Reshaping a minibinder against a bacterial CDGSH iron-binding protein

The target was a bacterial iron-binding zinc finger CDGSH type domain-containing protein, possibly just one domain of it. All structures and changes in binding described here were computed by a model, not measured.

Target sequence: MPSAPVAATKEPIVIELEAGKTYWWCRCGRSAKQPLCDGSHAGTGLEPMKFAPATSMKARFCGCKATKKPPFCDGSHLDLT

Starting design: GYYDFSGFSLEQIEILLRITAADLEETNDMIESGKYDRRILERIYNTLMDIYMDLLEEKEEKQQ

In silico complex, binder last:
């Protein structure tokens, strides 16, 4: 069983977001609905991170959970290639 | 963060948010196409996202 926080994937996860909706990014890596929270963080001590876009947009969420700019991909995974 | 938008009006900030969101989408589409240097595009996407986040923060402050 993987430990949290653990990378859900090494690649960013792209989601098209709707203006006026609030999204909660999964920080713990345990959500079955990556990259977004499904409540699996309960008991981990990790909190999801809120994002509410003002416009429709495609957001590249961090899947590896190691980003220095949560909840979004910061390119850190590129140093491994 | 990184950018100071305090001198912009709400209207200007909303225009910039729309422009920045469009650039984020186009940059992501270019990355996924595989036709371009991914390292450069990832850096551009990250910069655009920093701009978008700071614009959002300023919009929220002006609306409170």
């Amino acid at each position: 069983m993987p430990s949290a926080p653990v990378a859900a994937t090494k690649e960013p996860i792209v989601i098209e977001l709707e203006a006026g909706k609030t999204y909660w990014w999964c920080r713990c890596g345990r959500s079955a609905k990556q990259p977004l929270c499904d409540g699996s963080h309960a008991g981990t001590g990790l909190e999801p991170m809120k994002f509410a876009p003002a416009t429709s947009m495609k957001a590249r969420f961090c899947g590896c959970k190691a980003t220095k700019k949560p909840p979004f991909c910061d390119g850190s995974h590129l140093d491994l290639t | 963060g990184y950018y100071d938008f305090s001198g912009f009006s709400l209207e200007q900030i909303e225009i910039l948010l729309r422009i920045t969101a469009a650039d984020l989408e186009e940059t992501n589409d270019m990355i996924e196409s595989g036709k371009y240097d991914r390292r450069i595009l990832e850096r551009i996407y990250n910069t655009l996202m920093d701009i978008y986040m700071d614009l959002l923060e300023e919009k929220e402050e002006k609306q409170q």

The 64-residue binder laid two helices against the target. On helix 1, E25 and D29 met target K58, while N28 and I31 lay against target R60. Helix 2 reached that same arginine with E42 and Y45, and its D50 formed a salt bridge with target K69. Binder M49, Y52, M53 and L56 covered a hydrophobic patch made of target F51, M57 and F72. Below, residues belong to the binder unless marked as the target's.

1. The first design combined R18M, M49L and L56I. R18 had grazed target T55, M49 had rested on target M57 and F72, and L56 on target F51, P53 and A54. Predicted affinity fell, so the start remained the working design. The variant could not be placed reliably; perhaps the differently branched side chains fitted the hydrophobic patch less well.

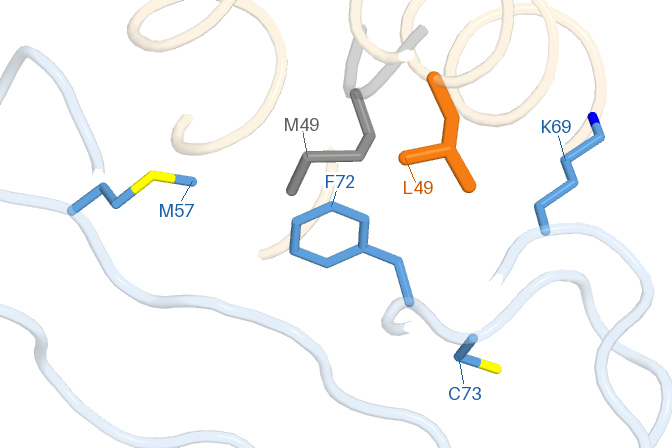
M49L near target M57, K69 and F72, with the old side chain gray, the new one orange and target residues blue. The close-ups each come from a single predicted structure, whose polar contacts are dashed; the text goes by what most predictions agree on, which may be fewer bonds.

2. E25R and E32K reversed two charges on helix 1, where E25 lay against target K58 and E32 brushed target V14. The design was predicted to bind worse and was dropped. Its position was uncertain, but repulsion from target K58 is a plausible cause.

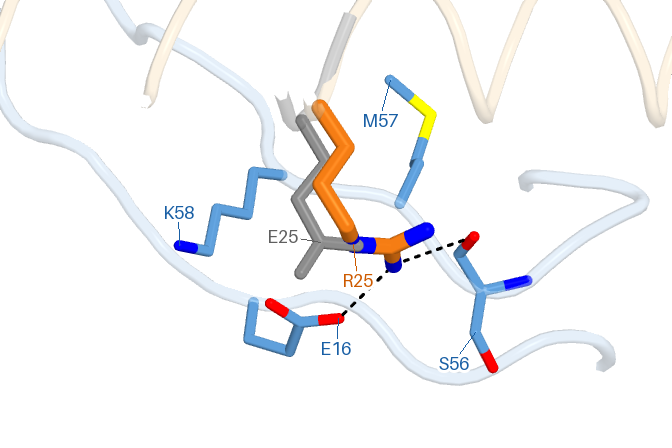
E25R beside target E16, S56, M57 and K58.

3. N28I, R38E and E42D all bordered target R60. N28 had hydrogen-bonded to it, R38 had held a like charge nearby, and E42 had formed a salt bridge with it. This combination came out ahead in the prediction and became the working design. E38 now bridged to target R60 and hydrogen-bonded to target H77, D42 kept its bridge, and I28 nestled against target V14, K58, A59 and R60. Relieved repulsion and broader packing may both have contributed.

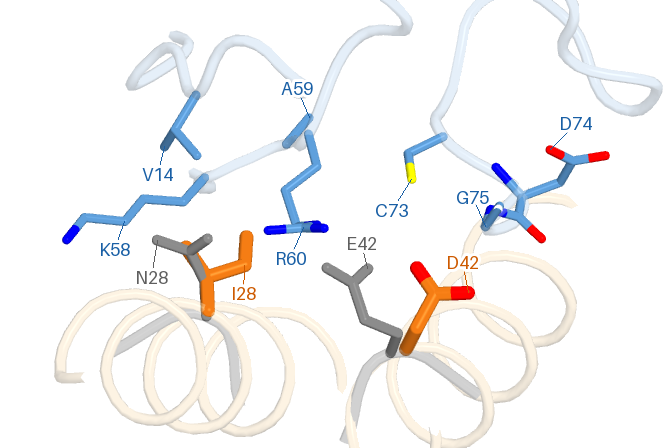
N28I and E42D among target V14, K58, A59, R60 and D74.

4. Next came Y2I, D29S and E38Q. Y2 had skimmed target K69, while D29 and E38 had paired with target K58 and R60, respectively. Predicted binding was about the same, and the replacements were not kept. Both salt bridges vanished, but so did the like-charge encounter between E38 and target E11, which may have offset the loss.

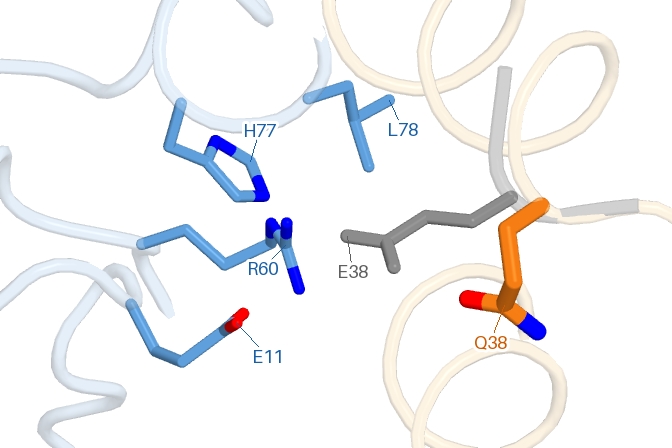
E38Q with target E11, R60, H77 and L78.

5. Y2R and L24N changed residues in slight contact with the target, Y2 at target K69 and L24 at target M57 and K58. Predicted affinity fell sharply, and the working design stood. No dependable arrangement emerged. Asparagine is polar and favors helices less than leucine, so it may have unsettled helix 1, while R2 may have repelled target K69.

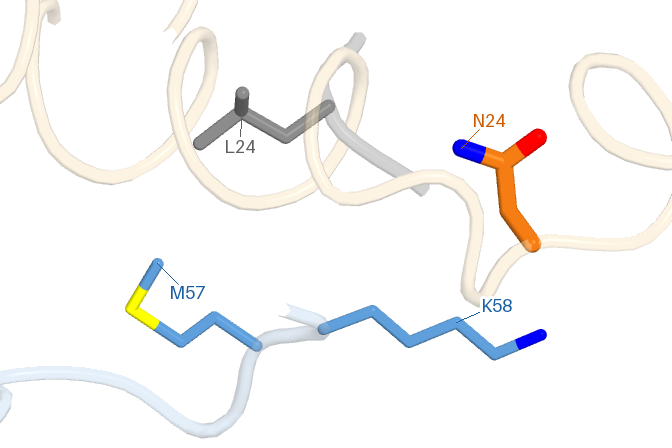
L24N laid onto the earlier design's pose, near target M57 and K58.

6. This design carried L24M, E25S and R39Q. L24 had sat at the edge of target M57 and K58, E25 against target K58, and R39 against target L78 with a salt bridge to target D79. It was predicted to bind more weakly and was set aside. M24 reached target M57 and S25 bonded to the backbone of target K58. Those gains were possibly outweighed as the bridge disappeared and M49 lost contact with target M57 and A59.

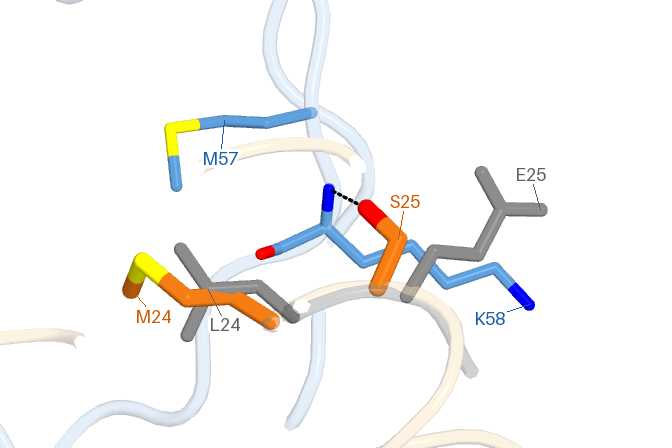
E25S and L24M beside target M57 and K58.

7. L17Y and D50H replaced a leucine lightly touching target A54 and T55 and the aspartate paired with target K69. The prediction hardly moved, and the working design stayed. Y17 leaned on target A54, while H50 lay against target K69 and bonded to its backbone. E25 and I28 lost some packing, so gains and losses may have cancelled.

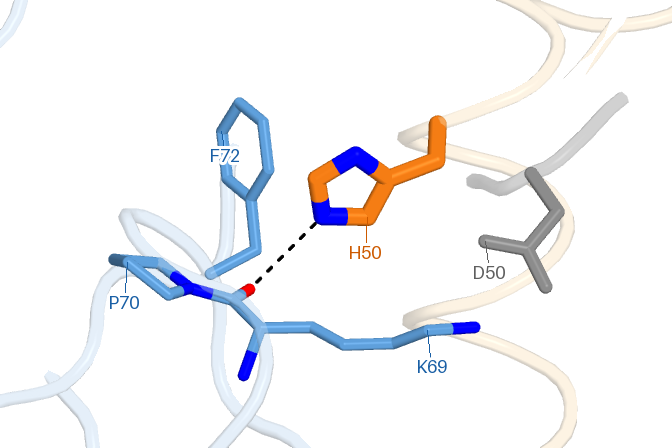
D50H near target K69, P70 and F72.

8. L17I, R39F and K59M came together. L17 and K59 had just reached target A54, while R39 had engaged target L78 and D79. The design came out behind in the prediction and was discarded. I17 and M59 both settled against target A54, but F39 found no lasting partner. As in design 6, losing the bridge to target D79 and some M49 packing may have been the cost.

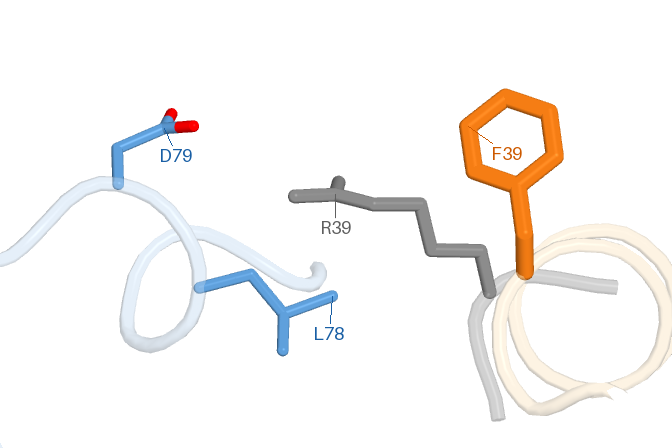
R39F beside target L78 and D79.

9. L17R, E32Q and Y45D altered both helices. L17 had grazed target A54 and T55, E32 had touched target V14, and Y45 had lain along target R60, bonding to its backbone. Predicted binding was far worse, so none was kept. The complex could not be modelled with confidence. Although its charge complements arginine, aspartate probably lacked the reach and broad surface of tyrosine.

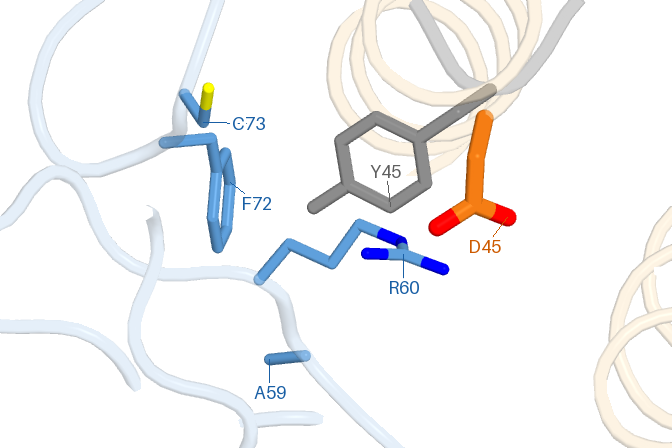
Y45D with target A59, R60, F72 and C73.

10. L17M was paired with N46A, which removed a side chain that touched target D74 and bonded to its backbone. L17 had only skimmed target A54 and T55. Predicted affinity rose, and both replacements entered the working design. M17 and K59 now rested on target A54, while A46 just brushed target K69. Alanine's preference for helices may have helped, since Y17 and I17 had also reached target A54 without their designs improving.

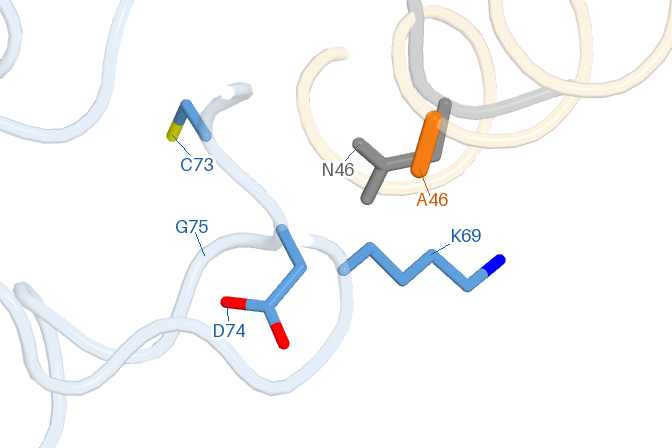
N46A near target K69, C73, D74 and G75.

11. D50Y and Y52G followed. D50 had bridged to target K69, and Y52 had covered target F51 and M57 while hydrogen-bonding to target A54 and T55. The design was predicted to bind far more weakly and was dropped. No trustworthy placement was found. Glycine offers none of that side-chain packing or bonding and destabilizes helices, making it a likely contributor.

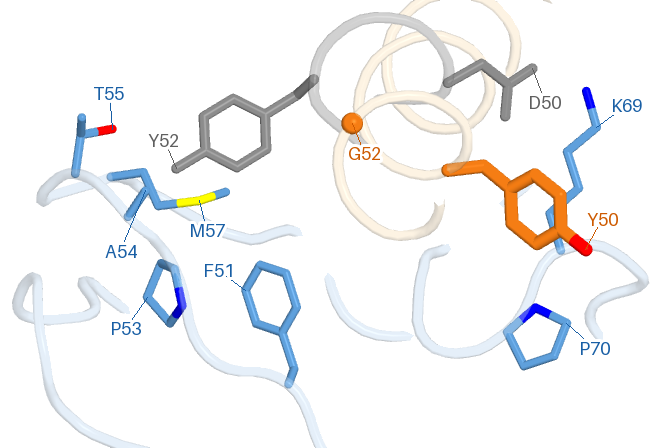
Y52G and D50Y among target F51, A54, T55, M57 and K69.

12. M49K and L56F changed the methionine lying on target M57 and F72 and a leucine now only grazing target F51, A52 and A54. Predicted affinity fell steeply, leaving the working design as it was. The binding geometry was unresolved, but burying a lysine in a hydrophobic patch would be costly, and phenylalanine may have crowded its edge.

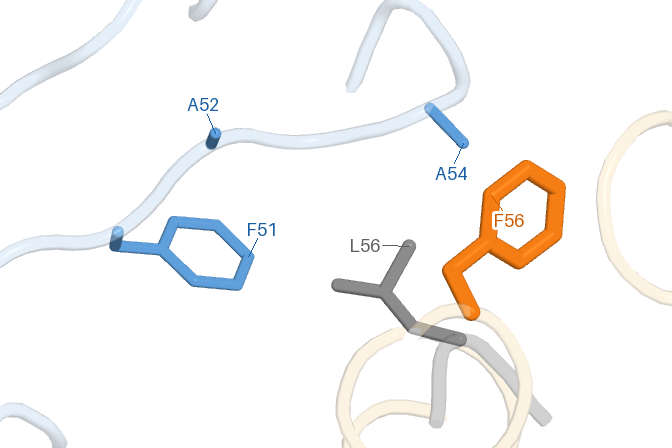
L56F laid onto the earlier design's pose, near target F51, A52 and A54.

13. This design joined E32N, E38D and L56M. E32 had brushed target V14, E38 had engaged target R60, H77 and L78, and L56 had sat loosely by target F51. It came out far behind in the prediction and was not kept. M56 moved against target F51, but the shorter D38 lost the salt bridge and hydrogen bond. Design 4 had tolerated those same losses, so the contacts do not fully explain the drop.

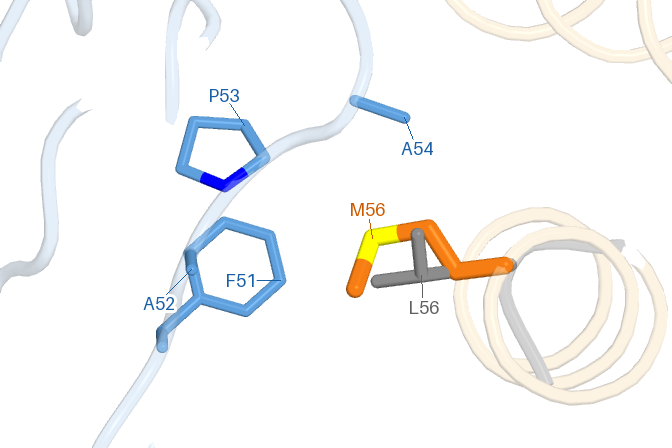
L56M with target F51, A52, P53 and A54.

14. G1S, A21I and K59L were next. G1 had no lasting contact, A21 had skimmed target T55, S56 and M57, and K59 had rested on target A54. Predicted to bind more tightly, this became the working design. I21 pressed against target M57, E25 bonded to the backbone of target K58, and A46 met target D74. S1 stayed free and L59 hardly reached the target, so closer packing around position 21 may have helped.

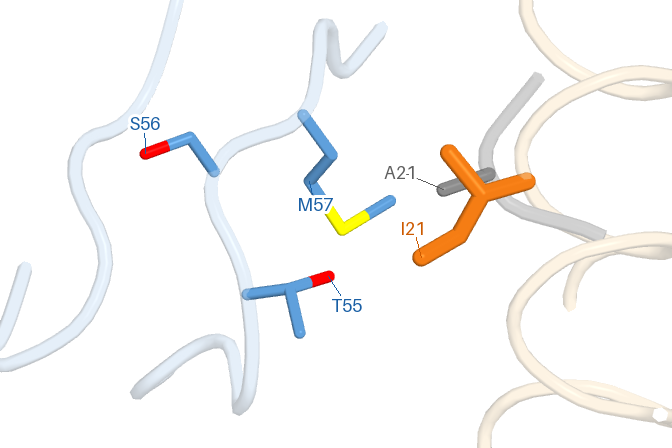
A21I beside target T55, S56 and M57.

15. E25A, E38D and L59F replaced the glutamates engaging target K58 and R60 and the leucine grazing target A54. The design was predicted to bind much worse and was set aside. F59 gained contact with target A54, but A25 and D38 lost their polar interactions, and Y52 lost its bond to the backbone of target A54. D38 had again accompanied a large drop, suggesting a poor fit, though it was never tested alone.

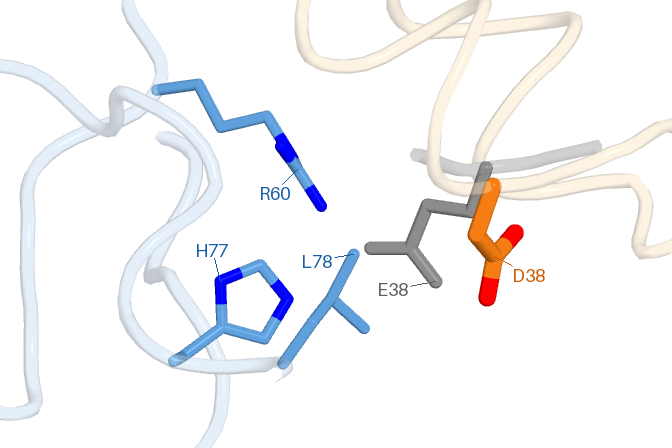
E38D near target R60, H77 and L78.

16. Q12E and I40E changed positions with no lasting target contact, while I21S replaced the isoleucine against target M57. Predicted affinity rose, and all three joined the working design. S21 hydrogen-bonded to target T55, and M17, I28 and M49 regained contact with target A54, A59 and M57, respectively. The smaller serine may have let its neighbors settle, though the added glutamates could also have mattered.

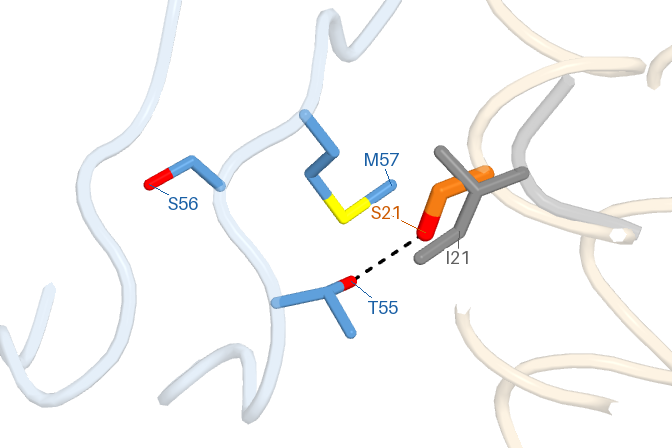
I21S beside target T55, S56 and M57.

17. E26R, D37S and E57A altered helix 1, the connecting loop and helix 2, all at positions without a persistent target partner. Predicted binding was essentially unchanged, and the working design was retained. The new side chains also stayed clear of the target, which probably explains the lack of effect.

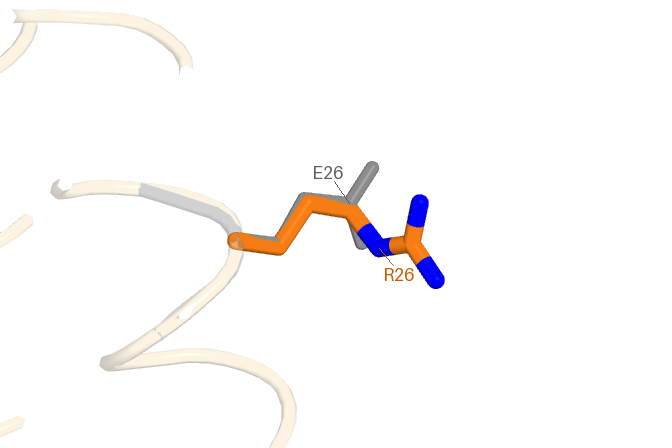
E26R, with no target residue close enough to be drawn.

Design 16 was the best overall and was predicted to bind far better than the start. It accumulated the replacements from designs 3, 10, 14 and 16, with serine superseding isoleucine at position 21.

Final design: SYYDFSGFSLEEIEILMRITSADLEETIDMIESGKYDERELDRIYATLMDIYMDLLEELEEKQQ

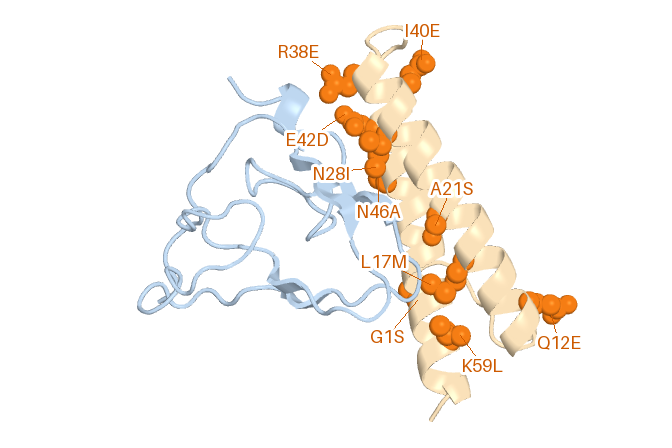
The final complex, with the target pale blue, the binder pale orange and side chains that differ from the start as orange spheres.

Against this target, the predictions favored covering target F51, M57 and F72 with flexible hydrophobic M49 and M53 and an aromatic, hydrogen-bonding Y52. Around target R60, they favored hydrophobic I28, aromatic Y45 and acidic E38 and D42. E25 suited target K58, and R39 suited target D79. The best design also had methionine at 17 and alanine at 46, while position 21 accepted either a packing isoleucine or a hydrogen-bonding serine. The salt bridges from D29, E38 and D50 appeared replaceable in some combinations.

The predictions disfavored designs that put positive charge near target K58 or in the hydrophobic patch, stripped the ring from Y45 or Y52, removed R39, shortened E38 to aspartate or placed asparagine at 24. Because replacements always came in groups, each of these preferences remains an inference.